Fitting a helical minibinder to the bacterial endoribonuclease YbeY

This site on YbeY mixes greasy and charged chemistry. Hydrophobic side chains on its strands and an adjoining helix lie among aspartates and glutamates, so a binder has to cover the nonpolar surface while leaving those carboxylates access to water or a polar partner. All structures and effects on binding here are computational judgments drawn from a modelled interface, not measurements.

Target sequence: MDNRCDVAGPLSDPFSSHIEKFVVSCCQEVFGKRCPVAVSIAIVDDDEIQSLNREYRDKDEPTDVLSFEDDLIIEDGTSFVGDIIVSLPYAQRDKGDKPILEYVLFLVAHGLLHLSGLDHKTDEERLQMIEKGEELVRKYAPKI

Starting design, a 94-residue minibinder: MDRWEEQADLVRRLAAEHPDIISAESRRRFEEAEREYRRYLRGADPEERRRAAELRFRRAFRRLAEVIFAAGSAEAFDLAARVRLEYIRFRLAR

Folding the sequences together gives this model.
């Protein structure tokens, strides 16, 4: 049983295959014994992610990424670990000099770490999660 | 109307509007799971039966998004995302 990633949304093409490959490659390291896992990713605009941010984070503004943890075992025994929502327009504005795909993969990696149960309540923990996300991108990002 | 009912109504409407992507069978499975969940929400049934119905409805919701995604067109990817966002709203509703 293989790890799975579904990448959807009005702005997901042409990134979907790169994101899928990246996530599947990360799964064993990130989720370990929970594998096989399934992850859902949606690439959306600012309005869509702002609506979720307002509704579930009490922030009426767009953001780059949100993650929503789940604990559902689906019919084939795969663990559905949750959803990662990325705003492509926000990422485009926030990426600086990085290629857009590289930055999107970093946001996805950050979301995967949250879905695995990591959190950051301190600045040190936040920096550690950032460093781990960057490591995942270096290690598993597909060649472009 | 409760929040989850709004999400379920929207998904039902999307399924009806897209018969080329969402088969009648997939639509019926979603609607059957929804009816079962609604029945147990209103009844005095044991908590275990309600929780089981909720899990079946969550699986039906997720399966619908997978079926849509598998159609592979740009329209299907957009529709799958919309269904996924409604699933998130359903799961987080009280």
């Amino acid at each position: 049983m293989d790890n799975r990633c579904d990448v959807a949304g009005p702005l997901s093409d042409p990134f979907s295959s790169h994101i899928e490959k990246f996530v599947v490659s990360c799964c064993q390291e990130v989720f370990g014994k929970r594998c096989p896992v399934a992850v859902s990713i949606a690439i959306v605009d600012d309005d869509e992610i702002q609506s979720l941010n307002r509704e579930y984070r009490d922030k009426d503004e767009p953001t780059d990424v949100l993650s929503f943890e789940d604990d559902l075992i689906i019919e084939d025994g795969t663990s559905f670990v949750g959803d990662i929502i990325v705003s492509l327009p926000y990422a485009q504005r926030d990426k600086g000099d990085k290629p857009i795909l590289e930055y999107v993969l970093f946001l996805v990696a950050h979301g995967l770490l949250h879905l695995s149960g990591l959190d950051h309540k301190t600045d040190e923990e936040r920096l550690q999660m950032i460093e781990k996300g960057e490591e995942l991108v270096r290690k598993y990002a597909p060649k472009i | 109307m409760d929040r989850w009912e709004e999400q379920a109504d929207l998904v039902r409407r999307l399924a009806a509007e897209h018969p080329d992507i969402i088969s009648a069978e997939s639509r019926r499975r979603f609607e059957e799971a929804e009816r079962e969940y609604r029945r147990y929400l209103r009844g005095a049934d044991p908590e275990e039966r309600r929780r089981a119905a909720e899990l079946r409805f969550r699986r039906a919701f997720r399966r619908l998004a997978e079926v849509i995604f598998a159609a592979g067109s740009a329209e299907a990817f957009d529709l799958a995302a919309r269904v996924r966002l409604e699933y998130i709203r359903f799961r987080l509703a009280r």

The binder meets the target mainly with its third and fourth helices. Every mutation is in the binder, and each mutant is made from, and compared with, the best design so far.

The first mutant is R58I. Binder Arg58, on helix 3, forms salt bridges with Asp70 and Asp71 in a target loop and rests against the target's Leu72. Once R58I is introduced, the binder is predicted to become far weaker. No reliable bound arrangement emerges. Isoleucine could suit a neighboring leucine, but it offers the aspartates nothing, which probably explains the loss.

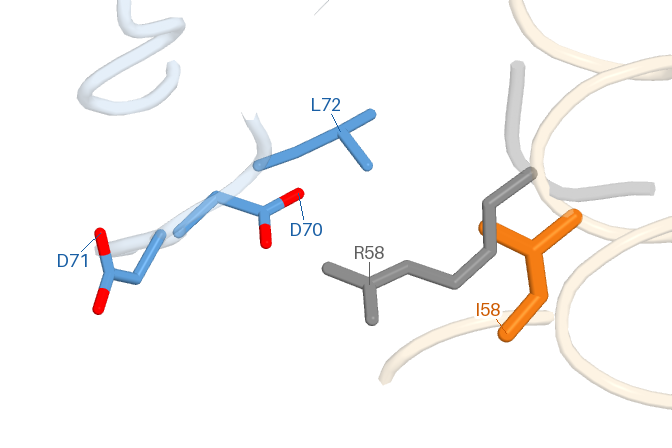
R58I beside Asp70, Asp71 and Leu72, with the old side chain gray, the new one orange and target residues blue. Here and below, any dashes link polar atoms that lie close in one sampled model; some don't hold up in repeat predictions, and the text doesn't count them.

A81L enlarges a helix 4 alanine that touches the target's Ala8. The predicted consequence is essentially preserved binding. The leucine reaches target Ala42 and Val44, while binder Phe77 loses its backbone hydrogen bond to target Gly9 and binder Arg89 leaves target Tyr56. The gains and losses may cancel, and Ala81 stays.

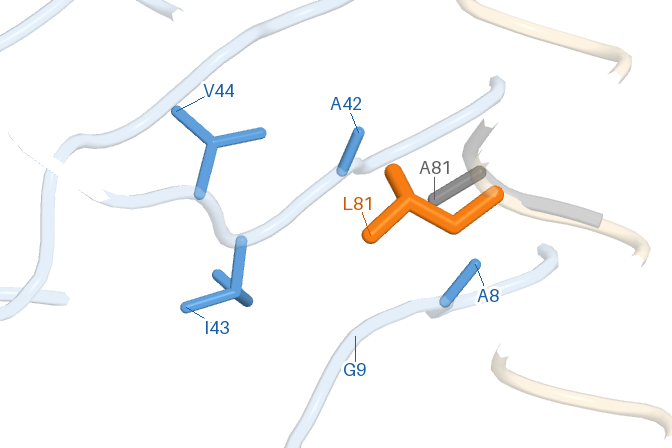
A81L with target Ala8, Gly9, Ala42 and Val44.

D78E, A81T and I88E come together on helix 4. Asp78 grazes the target's Gly9 and Pro10, Ala81 touches its Ala8, and Ile88 nestles against its Phe68, Asp83 and Ile85. Introducing the three is expected to lower binding sharply. The model cannot place this mutant with confidence. I88E is the natural suspect, since it would put a carboxylate among hydrophobic groups and beside an aspartate, but its effect is not isolated.

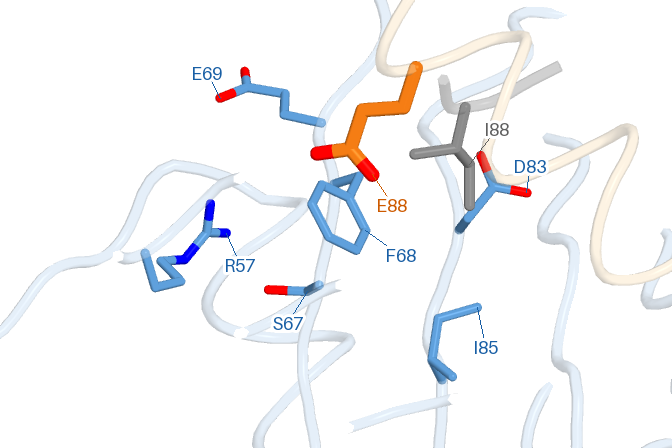
I88E laid onto the earlier design's pose, near target Phe68, Asp83 and Ile85.

Y87I replaces a helix 4 tyrosine that hydrogen-bonds to target Asp70. Engineered into the best design so far, it loosens predicted binding. The isoleucine finds no lasting contact, and a new salt bridge from binder Arg91 to target Asp83 does not compensate. The likely cost is the missing hydroxyl, along with the ring that holds it within reach of the aspartate.

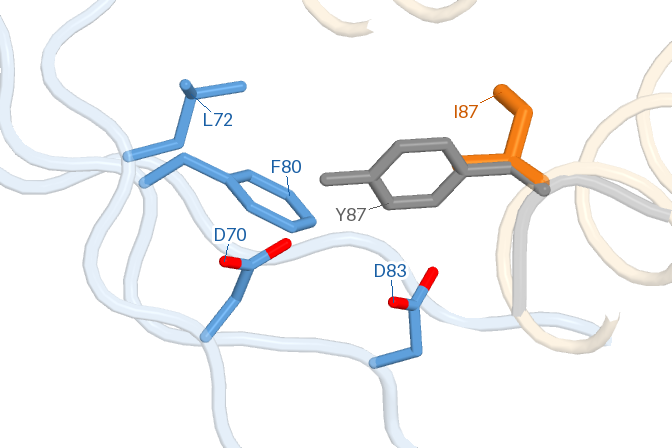
Y87I with target Asp70, Leu72, Phe80 and Asp83.

F77R changes a helix 4 residue whose backbone hydrogen-bonds to the backbone of target Gly9. This mutant behaves as an improved binder in the model. The arginine forms a salt bridge with target Asp13. A long, polar side chain seems to suit this edge of the site better than an aromatic ring, and F77R is carried forward.

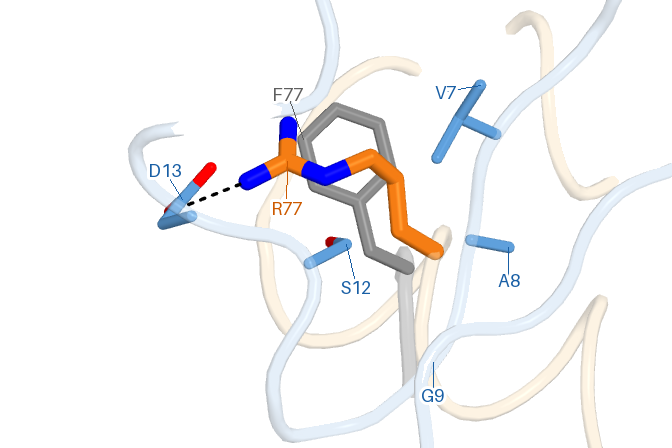
F77R with target Ala8, Gly9, Ser12 and Asp13.

F69L alters a helix 3 phenylalanine lying along the target strand at Asp6, Val7 and Ala8. According to the prediction, it makes the binder better at holding the target. Leucine covers the same residues, so the direct contacts do not explain the gain, though a smaller side chain may let the helices settle differently. Binder Arg3 gains a salt bridge with target Glu55, and binder Arg77 trades target Asp13 for a hydrogen bond to the backbone of target Leu11. F69L is kept.

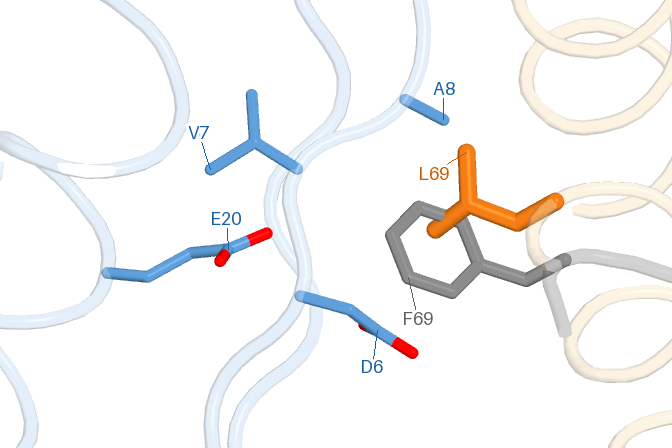
F69L with target Asp6, Val7 and Ala8.

The next mutant combines L69V, Y87F and R89P. Leu69 lies on that same strand, and Tyr87 bonds to target Asp70. Arg89, on helix 4, hydrogen-bonds to the target's Ser51, touches its Leu52 and pairs with its Glu55. Once these mutations are introduced, the binder is modelled as much weaker. It docks differently, with Val69 and Phe87 lacking stable partners and Pro89 against target Phe80. Valine shortens the reach, phenylalanine lacks the hydroxyl, and proline both removes a charge and tends to disrupt helices. Any of these could contribute.

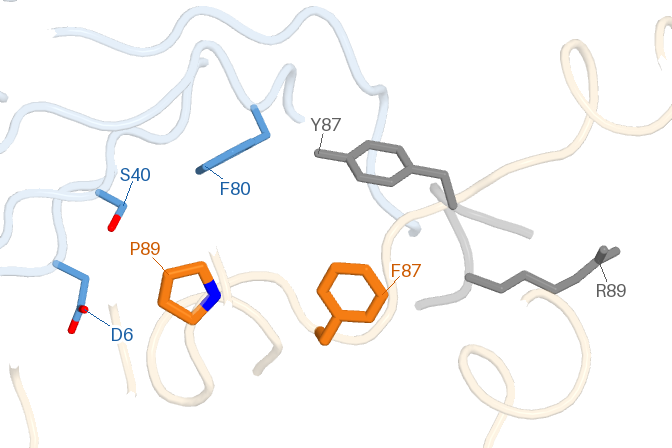
R89P and Y87F, with the old binder laid onto the new pose near target Asp6, Ser40 and Phe80.

R62A trims a helix 3 arginine that leans on the target's Leu72 and Phe80. The computed consequence is greatly weakened binding. Alanine reaches neither residue, and although binder Leu55 now touches Leu72 and binder Arg84 switches from target Asp6 to target Ser40 and Asp83, these shifts do not rescue it. The arginine's long hydrocarbon stem probably serves as a cover for this hydrophobic patch.

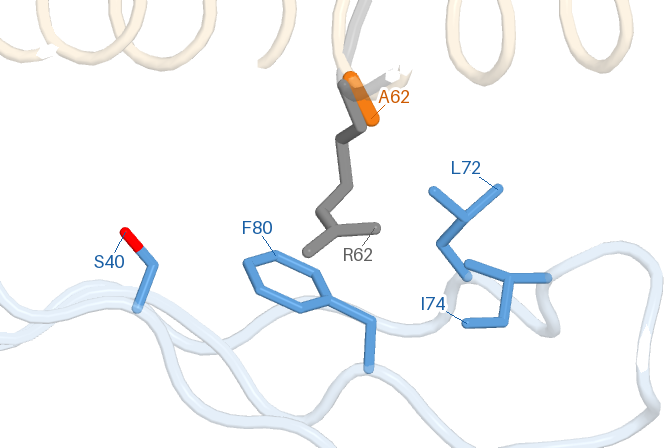
R62A with target Leu72, Ile74 and Phe80.

R62L puts leucine in place of the same arginine, over target Leu72 and Phe80. Introducing it is predicted to leave binding about intact. Leucine retains those contacts, with small rearrangements at binder Arg84 and Arg89. Read alongside the alanine, this suggests that position 62 needs nonpolar bulk more than charge. With no clear gain, Arg62 remains.

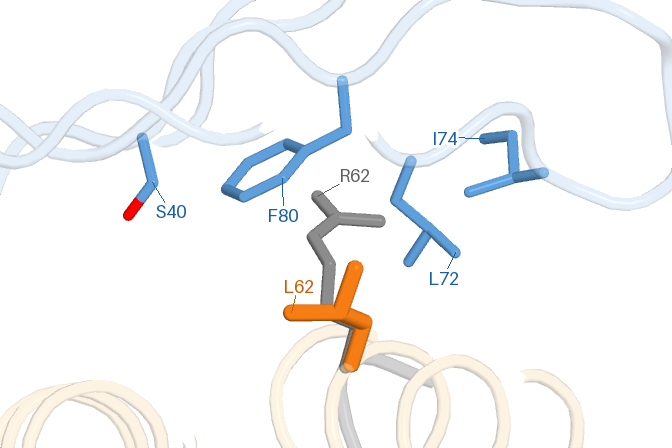
R62L with target Leu72, Ile74 and Phe80.

Y87W swaps the tyrosine bonded to target Asp70 for a larger ring. Built into the best design so far, it loosens modelled binding. Tryptophan settles against target Leu72 and Phe80 without the hydrogen bond, binder Arg91 gains polar contacts, and binder Leu85 loses touch with target Ile85. Both isoleucine and tryptophan give up the bond to Asp70, so hydrophobic surface appears to be a poor substitute for it.

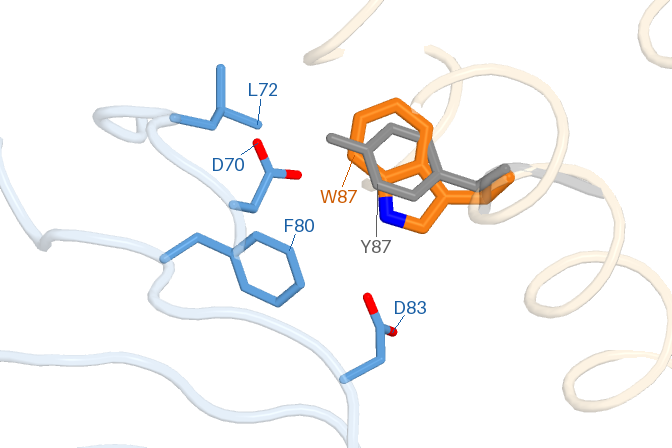
Y87W with target Asp70, Leu72, Phe80 and Asp83.

D9E, L55I and R84Q are made together. Asp9, on helix 1, has no consistent target contact, and Leu55, on helix 3, just brushes target Leu72. Arg84, on helix 4, pairs with the target's Asp6, rests on its Ser40 and hydrogen-bonds to the backbone of its Ile41. The mutant behaves as a better binder in the prediction. Glu9 and Ile55 engage the target as little as their predecessors, while Gln84 hydrogen-bonds to Ser40. A compact, neutral side chain may fit these strands more easily, but the credit cannot be assigned to any one mutation. All three are carried forward.

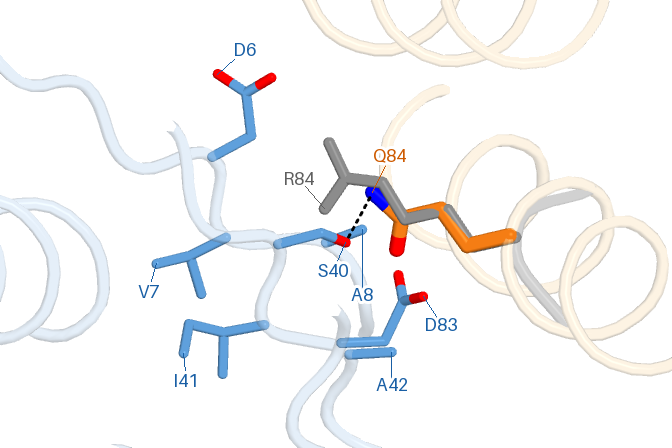
R84Q with target Asp6, Ser40, Ile41 and Asp83.

D2S changes a loop residue at the binder's N-terminus that makes no regular contact with the target. According to the prediction, the binder is no better or worse at holding on. Serine also stays clear. Binder Arg3 loses its salt bridge to target Glu55 and binder Arg89 leaves target Leu52, which suggests those contacts are dispensable. The mutation is not kept.

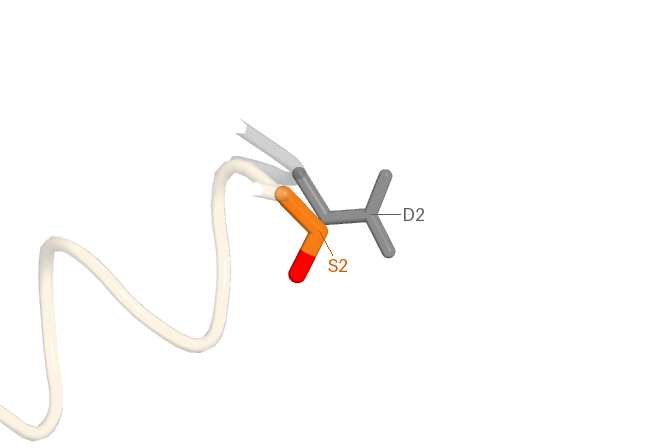
D2S, with no target residue near enough to draw.

D78A removes a helix 4 carboxylate that skims target Gly9 and Pro10. Once it is introduced, the binder is computed to be neither tighter nor weaker. Alanine just reaches Gly9, and the same Arg3 and Arg89 contacts lapse. The aspartate seems to contribute little at this rim, and it stays by default.

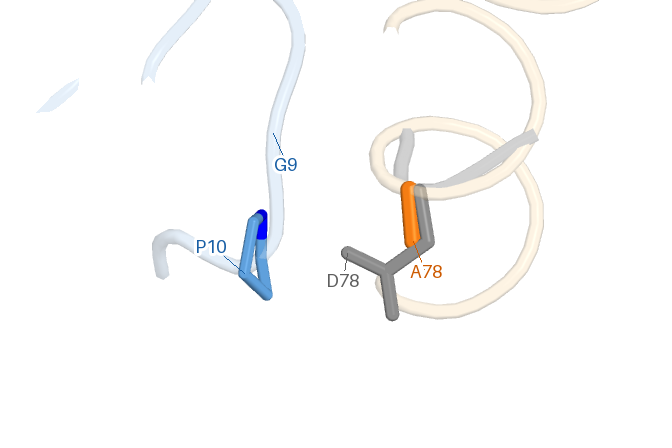
D78A with target Gly9 and Pro10.

A74G removes a methyl group on helix 4 that has no persistent target partner. The expected consequence is preserved binding. Glycine makes no contact either, and any cost from its added flexibility does not show. Ala74 is retained.

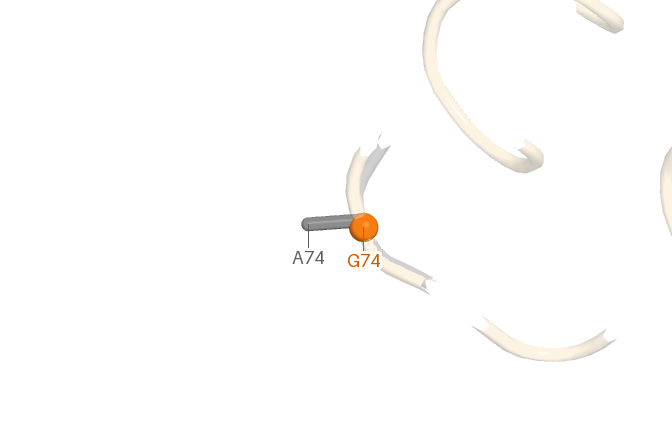
A74G, with no target residue near enough to draw.

R58E, E66R and Q84R all change charges. Arg58 pairs with target Asp70 and Asp71 and touches target Leu72. Glu66, on helix 3, pairs with the target's Arg4 but sits near its like-charged Asp6, and Gln84 bonds to target Ser40. Introducing this set is predicted to lower binding steeply. Glu58 keeps only Leu72, Arg66 scarcely reaches Asp6, and Arg84 contacts Ser40 and target Asp83. Binder Arg91 also loses its hydrogen bond to the backbone of target Glu69. Placing an acid beside the acidic loop is the likeliest cause, consistent with R58I, though the mutations are not separated here.

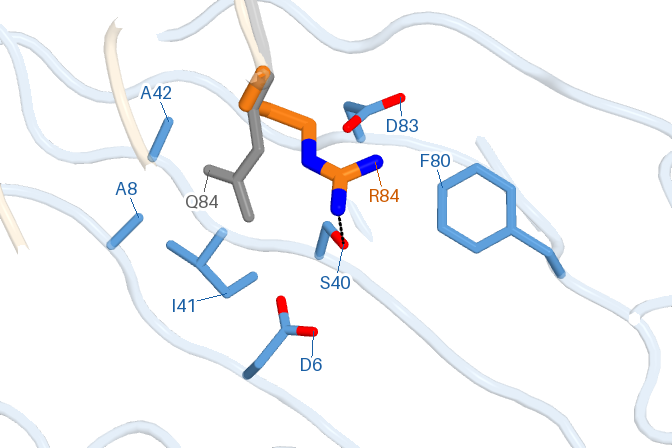
Q84R with target Asp6, Ser40, Ile41 and Asp83.

D78S returns to the aspartate at the fringe of target Gly9 and Pro10. Engineered into the best design so far, it roughly preserves predicted binding. Serine grazes the same residues, and binder Arg89 slips off target Leu52. Like alanine, it implies that this position needs no charge, and it is not adopted.

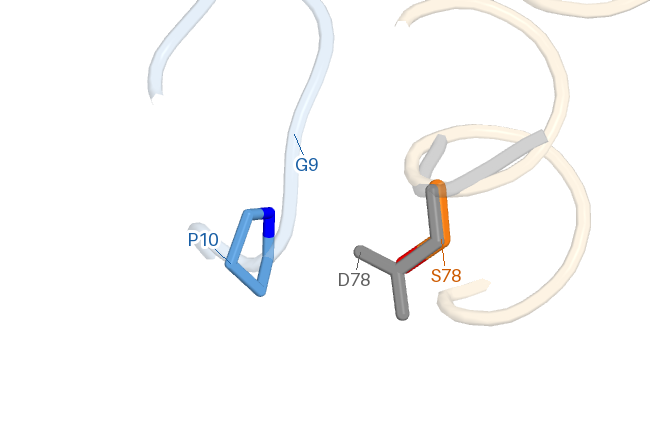
D78S with target Gly9 and Pro10.

D20G, R49E and E66R form the next mutant. Asp20, in a loop, and Arg49, on helix 3, have no steady hold on the target, while Glu66 pairs with target Arg4 near target Asp6. The mutant is modelled as equivalent to the best design so far. Gly20 and Glu49 remain unengaged, and Arg66 now sits near the like-charged Arg4. With opposite target charges side by side, either sign at position 66 may meet offsetting attraction and repulsion. None of the three is kept.

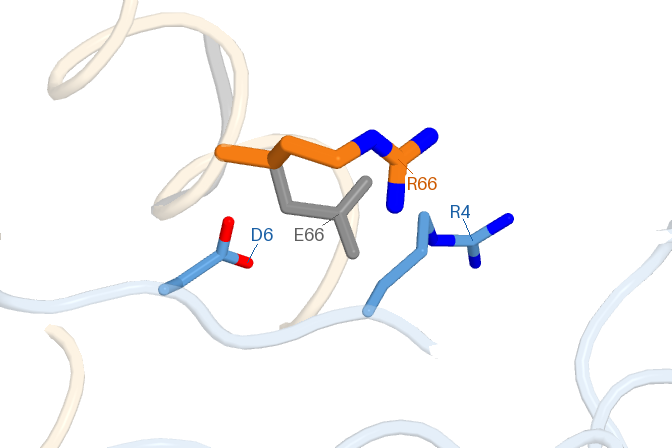
E66R with target Arg4 and Asp6.

D45A, E66R and L92A are combined. Asp45 is a loop residue without a stable target contact, Glu66 again starts paired with target Arg4, and Leu92, on helix 4, lies against target Tyr56 and Phe68. According to the prediction, the binder holds the target about as well as before. Ala45 stays out of contact, Arg66 neighbors Arg4, and Ala92 keeps Tyr56 but loses Phe68. Bulk at this end of the helix seems dispensable, at least in this combination. These mutations are also set aside.

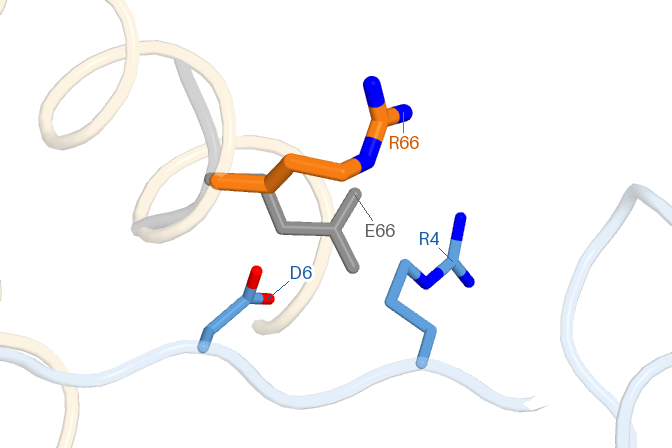
E66R, from the mutant that includes D45A and L92A, with target Arg4 and Asp6.

The overall best design carries D9E, L55I, F69L, F77R and R84Q. It is predicted to bind far better than the starting design, through a confidently modelled interface.

Final design: MDRWEEQAELVRRLAAEHPDIISAESRRRFEEAEREYRRYLRGADPEERRRAAEIRFRRAFRRLAEVILAAGSAEARDLAARVQLEYIRFRLAR

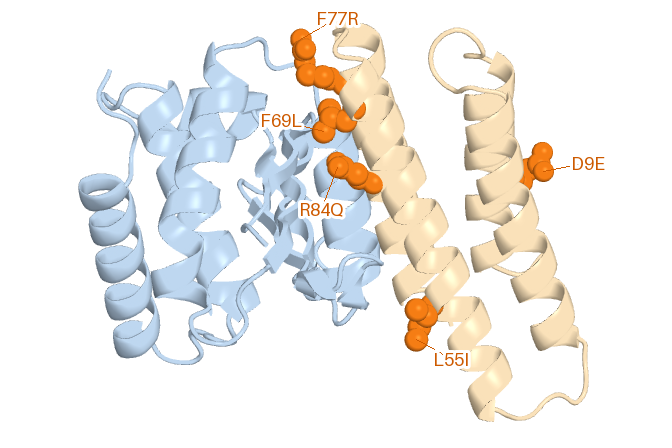
The whole final complex, with the target pale blue, the binder pale orange and side chains that differ from the start as orange spheres.

The predictions favor a binder that answers the target's acidic loop with positive charge and hydrogen bond donors. Binder Arg58 pairs with target Asp70 and Asp71, and binder Tyr87 and Arg91 also engage Asp70. Binder position 62 needs enough nonpolar length to reach the target's Phe80 patch, which arginine or leucine supplies. Along the target's N-terminal strand and loop, leucine is favored over phenylalanine at binder position 69, and arginine over phenylalanine at 77.

On helix 4, the favored design keeps hydrophobic Ile88 against target Phe68 and Ile85, Arg89 against target Ser51 and Glu55, and Gln84 at target Ser40, although the evidence for each comes from combined mutations. Binder positions 2, 66, 74, 78, 81 and 92 appear more forgiving. The predictions argue against removing the positive charge at 58, shrinking 62 to alanine or trading the hydrogen bond at 87 for hydrophobic surface, and, less certainly, against an acid at 88 or a proline at 89.